Q: The target is an MPN domain-containing protein from Monodopsidaceae: MVELQALPTLKILLHTAKYPHAEVCGLLLGPVNDVPIIDDAVPLFHHITVGPLMETAFLMVEQYANSEGKRLAGFYHAAAQANGPETHPFMVTLVGKELASHRPDAILLRVKNEALSSRAAVPFEVLPLPGVEGAPKVEPVTVSPRGIQAFDQVSGNGKFAACRSLVDMDEHFDDARRDFRNRHIGDYL

The starting nanobody, numbered sequentially along its chain, is: QVKLEESGGGLVQAGGSLRLSCAASGSTFSSLVMGWFRQAPGKEREFVADIPRKGDKTYYADSVKGRFTIYRDNYKNTVYLQMNSLKPEDTAVYYCNAYDKKTGKDYWGQGTQVTVSS

Folding the sequences together gives this model.
């Protein structure tokens, strides 16, 4: 059972809301213990990124995780909201393969765009990590209701400040003063 | 680590009132974000109300706004939900929630049943 805590839930949803016309991805962090807990997320890309920038992003997030006593636990992906589910997500292939080469036990978390507007279902699902052999293991995910509620409160009509304030690694590479750690997002919880 | 115990549920006629209580133990209450969720049979658990540790901004689901009031007593380590003008649609198990920002963990009570008869 994967537990997605309130903070990563909110960061992931804000990332998708900030770039609704682009696919987005980021990394998931958890405690170093073996319990499948996700307690933070680091938004990475809203552009297709390859090679050295991806490697640099992984190194920076790994350093952040280590400084917090955490580990890389997986990554998340959301397709562009205008695209149907038929879009083949190249970010998943590239980022997932890179993560799997370092952490074959890592989790791939897909944001379910169809569930975002309805609030009727859990807006996340676990998918097979690309390049890992064996039958895919579909695991249930428990999502913090408080994370969902916080997103609803800060993303209502005319309330875009939290969404605009979220920083991903693409933005950090454009301006290093923009902090990809997003420590301020916890204030909305 | 945090233990939550709900009380105050029961059977009430439509238009009536109930007050739910949730006593917290096992951690510093004033550092917790407290809230109420509910679950009707066959439905997913839904948000009702929350109150942050500072008490400076309460939030309510649209379906209860104006009828329900959440408040907390940091001396008694207790959060309350005053429910007025109850409707049959309010029938559910009501769960107290505590969120600890330091650990990122949610804590839940075992729930208290509220039944509103027509």
């Amino acid at each position: 059972m994967v537990e997605l805590q309130a903070l990563p839930t909110l960061k992931i949803l804000l990332h998708t809301a900030k770039y609704p016309h682009a696919e987005v991805c980021g990394l998931l962090l958890g405690p170093v213990n073996d319990v499948p807990i996700i307690d933070d997320a680091v938004p990475l890309f809203h552009h297709i990124t390859v090679g050295p920038l991806m490697e640099t992003a992984f190194l920076m997030v790994e350093q952040y995780a280590n400084s917090e006593g955490k580990r890389l636990a997986g990554f998340y992906h959301a397709a562009a909201q205008a695209n149907g589910p038929e879009t083949h997500p190249f970010m998943v292939t590239l980022v997932g393969k890179e993560l799997a080469s370092h952490r074959p036990d890592a989790i791939l978390l897909r944001v379910k765009n169809e569930a975002l507007s309805s609030r009727a279902a859990v807006p996340f699902e676990v998918l097979p990590l690309p390049g890992v052999e064996g039958a895919p293991k579909v695991e249930p995910v428990t999502v913090s209701p408080r994370g969902i509620q916080a997103f609803d409160q800060v993303s209502g009509n005319g309330k875009f400040a939290a969404c605009r304030s979220l920083v991903d690694m693409d933005e950090h590479f454009d301006d290093a003063r923009r902090d990809f750690r997003n420590r301020h997002i916890g204030d909305y919880l | 680590q945090v233990k939550l115990e709900e009380s105050g549920g029961g059977l009430v006629q439509a238009g009536g009132s109930l007050r739910l209580s949730c006593a917290a133990s096992g951690s510093t209450f004033s550092s917790l974000v407290m809230g109420w969720f509910r679950q009707a049979p066959g439905k997913e658990r839904e948000f009702v109300a929350d109150i942050p540790r500072k008490g400076d901004k309460t939030y309510y689901a649209d379906s209860v706004k104006g009828r329900f009031t959440i408040y907390r007593d940091n001396y008694k380590n207790t959060v309350y939900l005053q429910m007025n003008s109850l409707k049959p649609e309010d029938t559910a198990v009501y769960y107290c929630n505590a969120y600890d920002k330091k650990t990122g963990k949610d804590y839940w009570g075992q729930g208290t049943q509220v039944t509103v008869s027509s």

A: All structures and binding outcomes here are computer predictions, not measurements.

Q: Does the first trial, Y59I, carry any predicted binding penalty?

A: None; it brings a gain and becomes the baseline. In CDR2, isoleucine packs against the target's Q153 as tyrosine does, so a smaller aliphatic side chain seems sufficient. The binder's V33 also loses its packing on target R146. These contacts don't explain the gain.

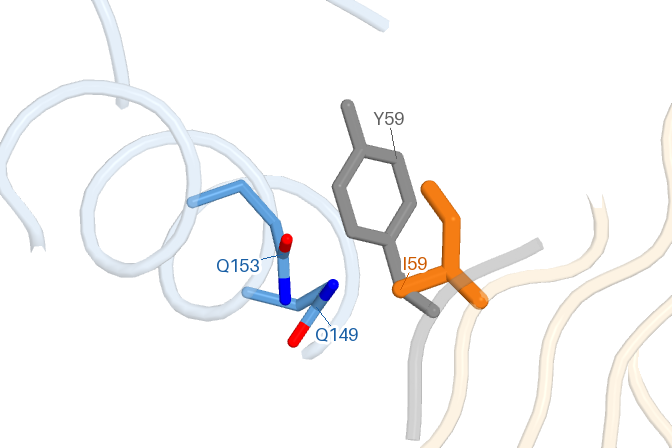
Y59I beside target Q149 and Q153, with the old side chain gray, the new one orange and target residues blue. Here and below, any dashes link polar atoms that lie close in one sampled model; the text follows the consensus of the predictions, so the two can differ.

Q: What would you anticipate from D106S?

A: A large decline in predicted binding. The CDR3 aspartate hydrogen-bonds to target S144 and forms a salt bridge with R146. With serine, no reliable complex emerges, perhaps because a short, neutral side chain cannot stand in for the carboxylate.

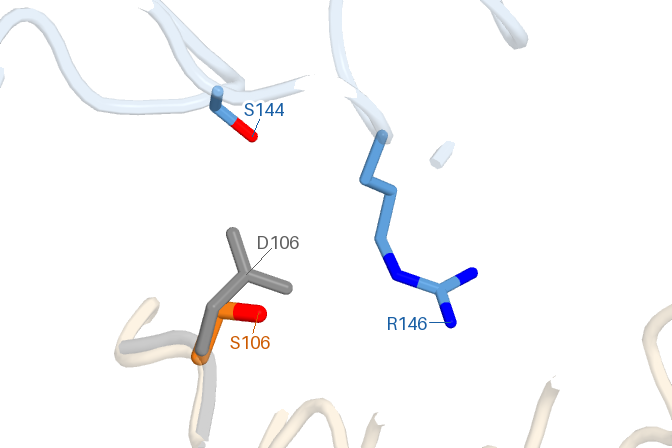
D106S with target S144 and R146.

Q: True or false: Y99E is expected to outperform the baseline.

A: False, it falls far short. This CDR3 tyrosine rests against target A6, R146 and L189, and the glutamate variant finds no convincing placement. An acid might seem attractive near arginine, but the ring's broad packing surface probably matters more.

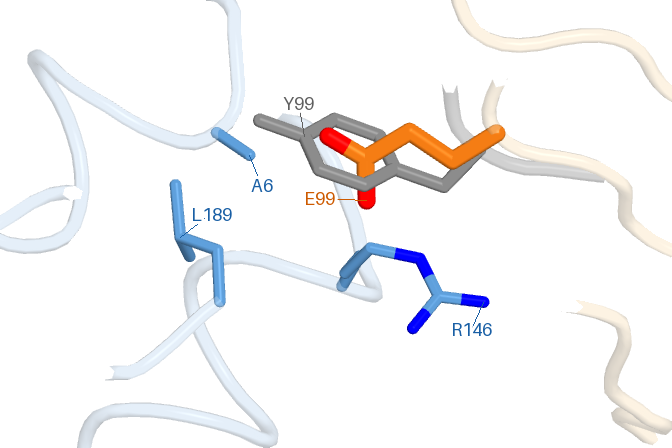
Y99E with target A6, R146 and L189.

Q: Does K105A+D106K bind more tightly or more loosely in the model?

A: Much more loosely, with no dependable pose. In CDR3, K105 only grazes target Q5, while D106 engages S144 and R146. Putting a positive charge near that arginine is the likelier culprit, though the replacements aren't tested separately.

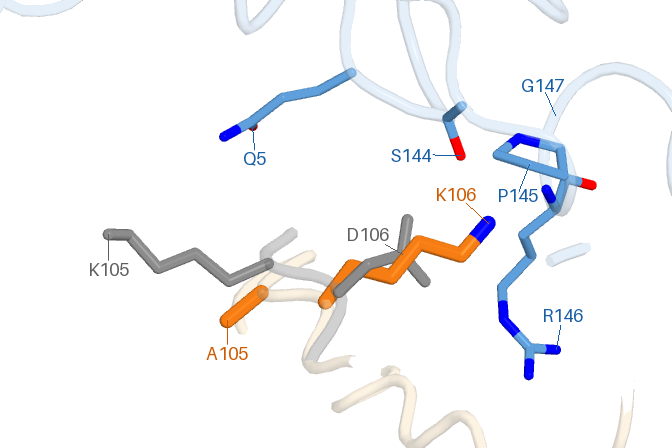
K105A+D106K near target Q5, S144 and R146.

Q: Is D106G predicted to bind better or worse?

A: Far worse, and its position on the target is uncertain. Glycine has no side chain to reach target S144 or R146, and it may also loosen the loop.

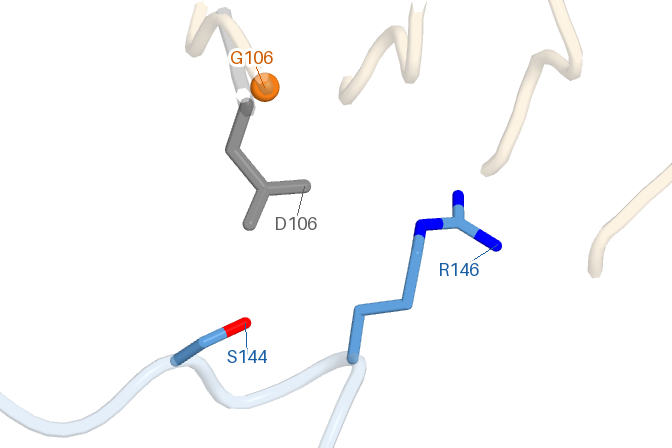
D106G with target S144 and R146.

Q: Does D106E improve or spoil predicted binding?

A: It improves it and joins the baseline. Glutamate keeps the hydrogen bond to target S144, packs against Q5 and A6, and hydrogen-bonds to the A6 backbone. The salt bridge with R146 disappears, as does binder Y99's packing on A6. That bridge therefore looks dispensable, while a carboxylate with longer reach seems useful for accepting hydrogen bonds.

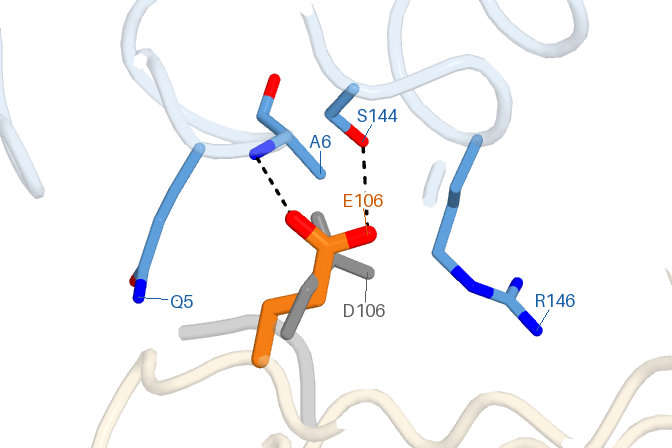
D106E among target Q5, A6, S144 and R146.

Q: Is there a computed penalty for D50E?

A: Yes, a large one. Either acid at this CDR2 position forms a salt bridge with target R146, but with glutamate the binder's I59 loses its packing on Q153. Fitting a longer acid against the arginine may shift the neighbouring interface.

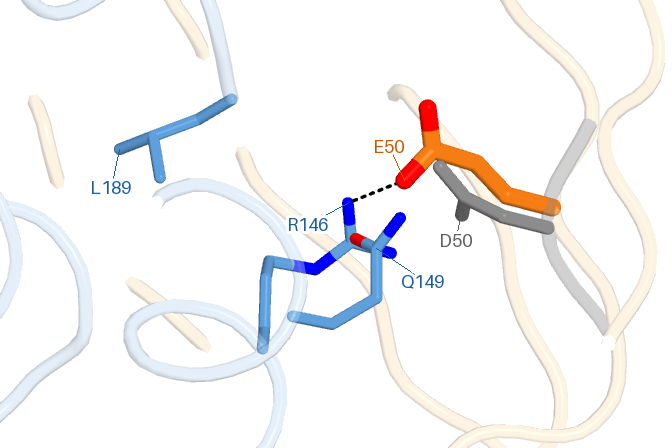
D50E near target R146, Q149 and L189.

Q: What outcome do you expect from V33S?

A: A predicted improvement, which is carried forward. The CDR1 valine only brushes target R146 and L189, whereas serine hydrogen-bonds to the L189 backbone. Binder K101 also gains packing on target G186. Either the new bond or the reduced bulk could be helping.

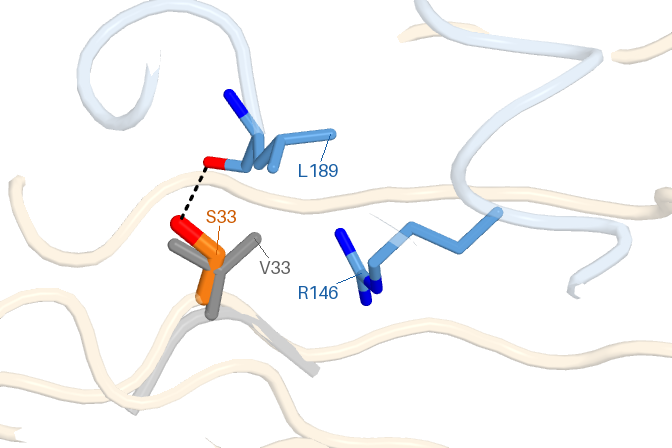
V33S with target R146 and L189.

Q: True or false: K101H+K105R beats the baseline in the predictions.

A: True, and both replacements are kept. In CDR3, K101 packs on target G186 and D187 and forms a salt bridge with D187; histidine instead hydrogen-bonds to the L189 backbone. At 105, lysine's glancing contact with target Q5 gives way to arginine's salt bridges with D34 and D39, plus packing on D39. Arginine suits that acidic patch, but neither replacement can take the credit alone.

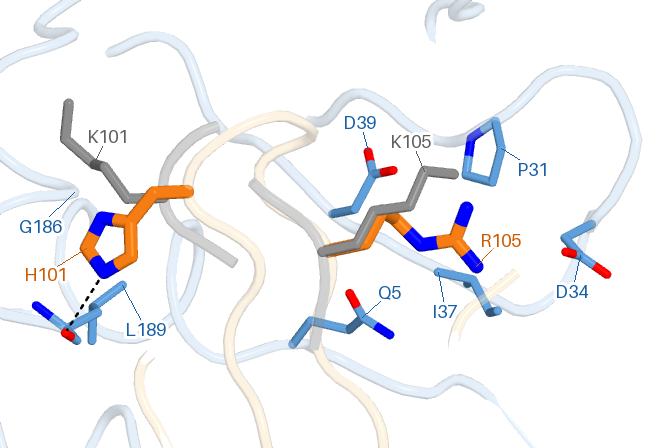
K101H+K105R with target D34, D39, G186 and L189.

Q: Is modelled binding tighter or looser with D50Q?

A: Neither; it is about the same, so the baseline keeps aspartate. Glutamine gives up the salt bridge and only skims target R146, Y188 and L189. Meanwhile, binder S33 gains hydrogen bonds to R146, including through its own backbone, which may compensate.

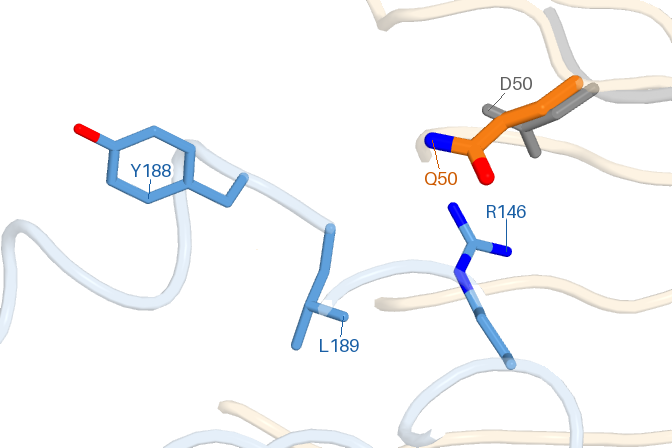
D50Q near target R146, Y188 and L189.

Q: Is the reversal E106D expected to bind better or worse?

A: Much worse. Aspartate retains the hydrogen bonds to target Q5, A6 and S144 and the packing on A6, but stops packing on Q5. Binder Y99 regains A6, while binder R45 and R105 lose their packing on target P145 and D39, respectively. Glutamate's extra length may seat the whole binder better, though the drop is larger than these shifts suggest.

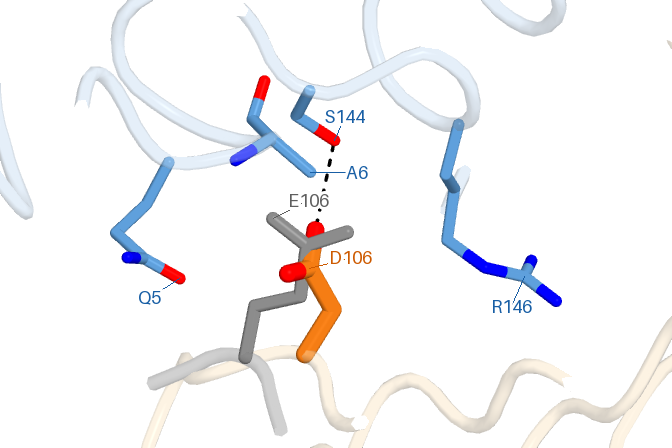
E106D among target Q5, A6, S144 and R146.

Q: Does S33A help or harm predicted binding?

A: It seems to do neither, and serine stays. Alanine loses the hydrogen bond to the target's L189 backbone, making only faint contact with R146 and L189, while binder H101 gains packing on D187. Since alanine matches serine, small size probably matters more here than the hydroxyl.

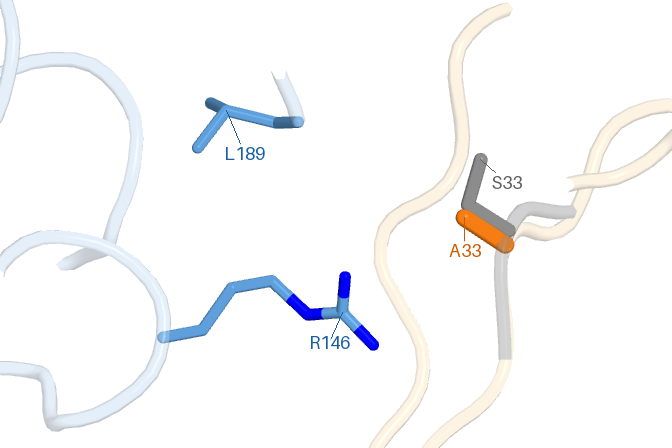
S33A with target R146 and L189.

Q: Any predicted penalty from R105L?

A: None, and no bonus either, so arginine remains. Leucine still packs on target D39 but cannot form the salt bridges with D34 and D39. Binder H101 again picks up packing on D187. The bridges apparently add little overall, perhaps because water competes for those charges.

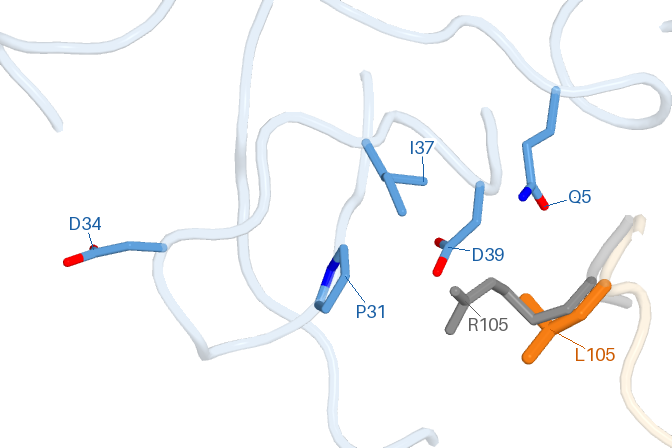
R105L near target D34, I37 and D39.

Q: What do you anticipate for E106M?

A: A steep decline in computed binding, with no trustworthy pose. Methionine has comparable reach but lacks the carboxylate that hydrogen-bonds to target S144 and the A6 backbone. Length alone appears insufficient.

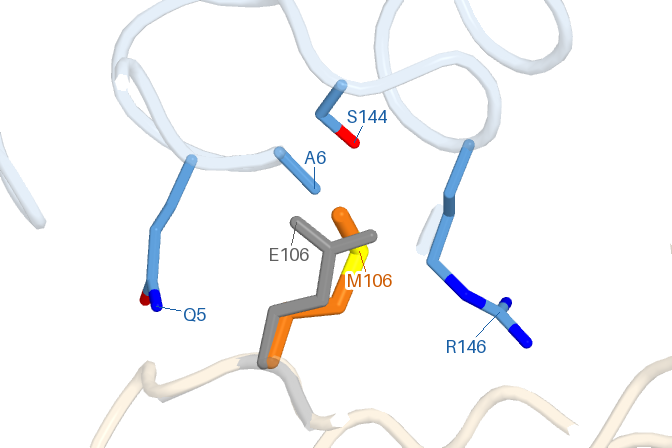
E106M among target Q5, A6, S144 and R146.

Q: True or false: D50N would outperform the baseline in the model.

A: False, it underperforms. Asparagine reduces the salt bridge with target R146 to a hydrogen bond. Binder R45 also loses its packing on target P145, and binder E106 its packing on Q5. The lost charge may contribute, but it cannot be the whole story, since neutral glutamine is tolerated and charged glutamate is not.

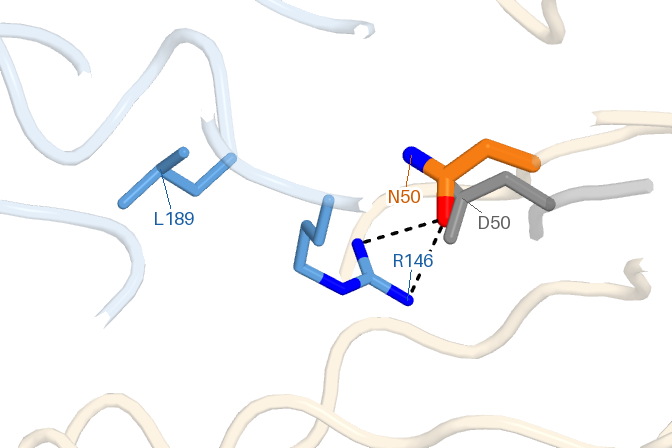
D50N with target R146 and L189.

Q: Is T103A+E106L predicted to bind more tightly or more loosely?

A: Far more loosely, and no credible complex results. In CDR3, T103 has only marginal contact with target K70, whereas E106 engages Q5, A6 and S144. Losing the carboxylate is the probable cause, as with methionine, although this pair doesn't isolate it.

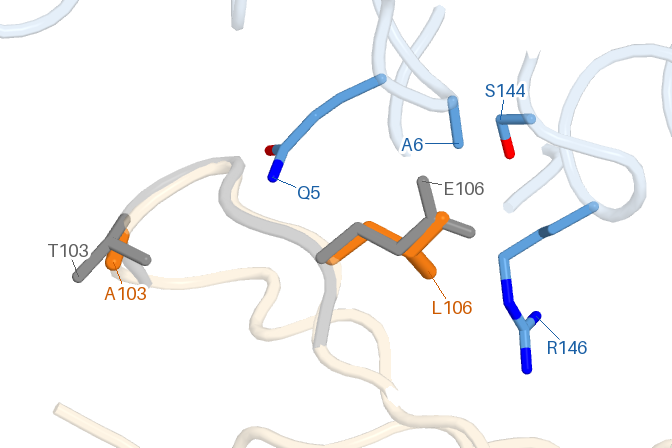
T103A+E106L near target Q5, A6, S144 and R146.

Q: Which design comes out best overall?

A: The one carrying V33S+Y59I+K101H+K105R+D106E. It is predicted to bind far better than the starting nanobody, with a confidently modelled interface.

Its sequence is: QVKLEESGGGLVQAGGSLRLSCAASGSTFSSLSMGWFRQAPGKEREFVADIPRKGDKTIYADSVKGRFTIYRDNYKNTVYLQMNSLKPEDTAVYYCNAYDHKTGREYWGQGTQVTVSS

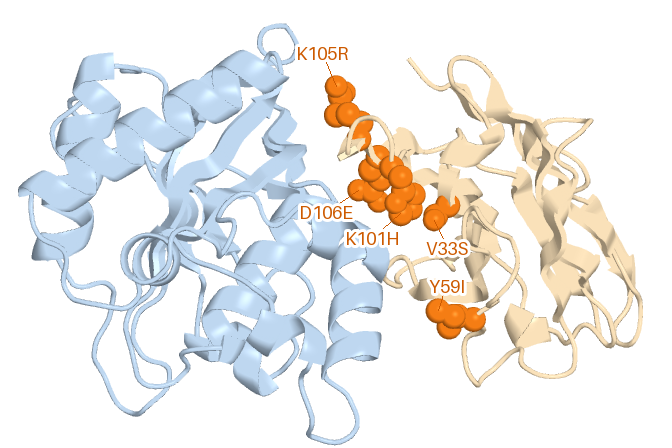
The whole final complex, with the target pale blue, the binder pale orange and side chains that differ from the start as orange spheres.

Q: What does this target want from a binder?

A: The predictions favor a binder that surrounds target R146, here through a salt bridge from D50, a hydrogen bond from N97 and aromatic packing from Y99 and F37. Binder F37, R45 and W108 also cover target P145, and F47 lies against Q149, though these framework positions and N97 remain untested.

Binder position 106 favors glutamate, a long acid that reaches target Q5, A6 and S144. Position 50 favors the short acid, aspartate, with glutamine about as good. Position 33 suits a small residue, serine or alanine, and 59 prefers isoleucine to tyrosine against target Q153. Histidine at 101 and arginine at 105 are favored as a pair, although leucine serves about as well at 105.

The predictions argue against shortening or neutralizing binder E106, trading the Y99 ring for an acid, or putting glutamate or asparagine at 50.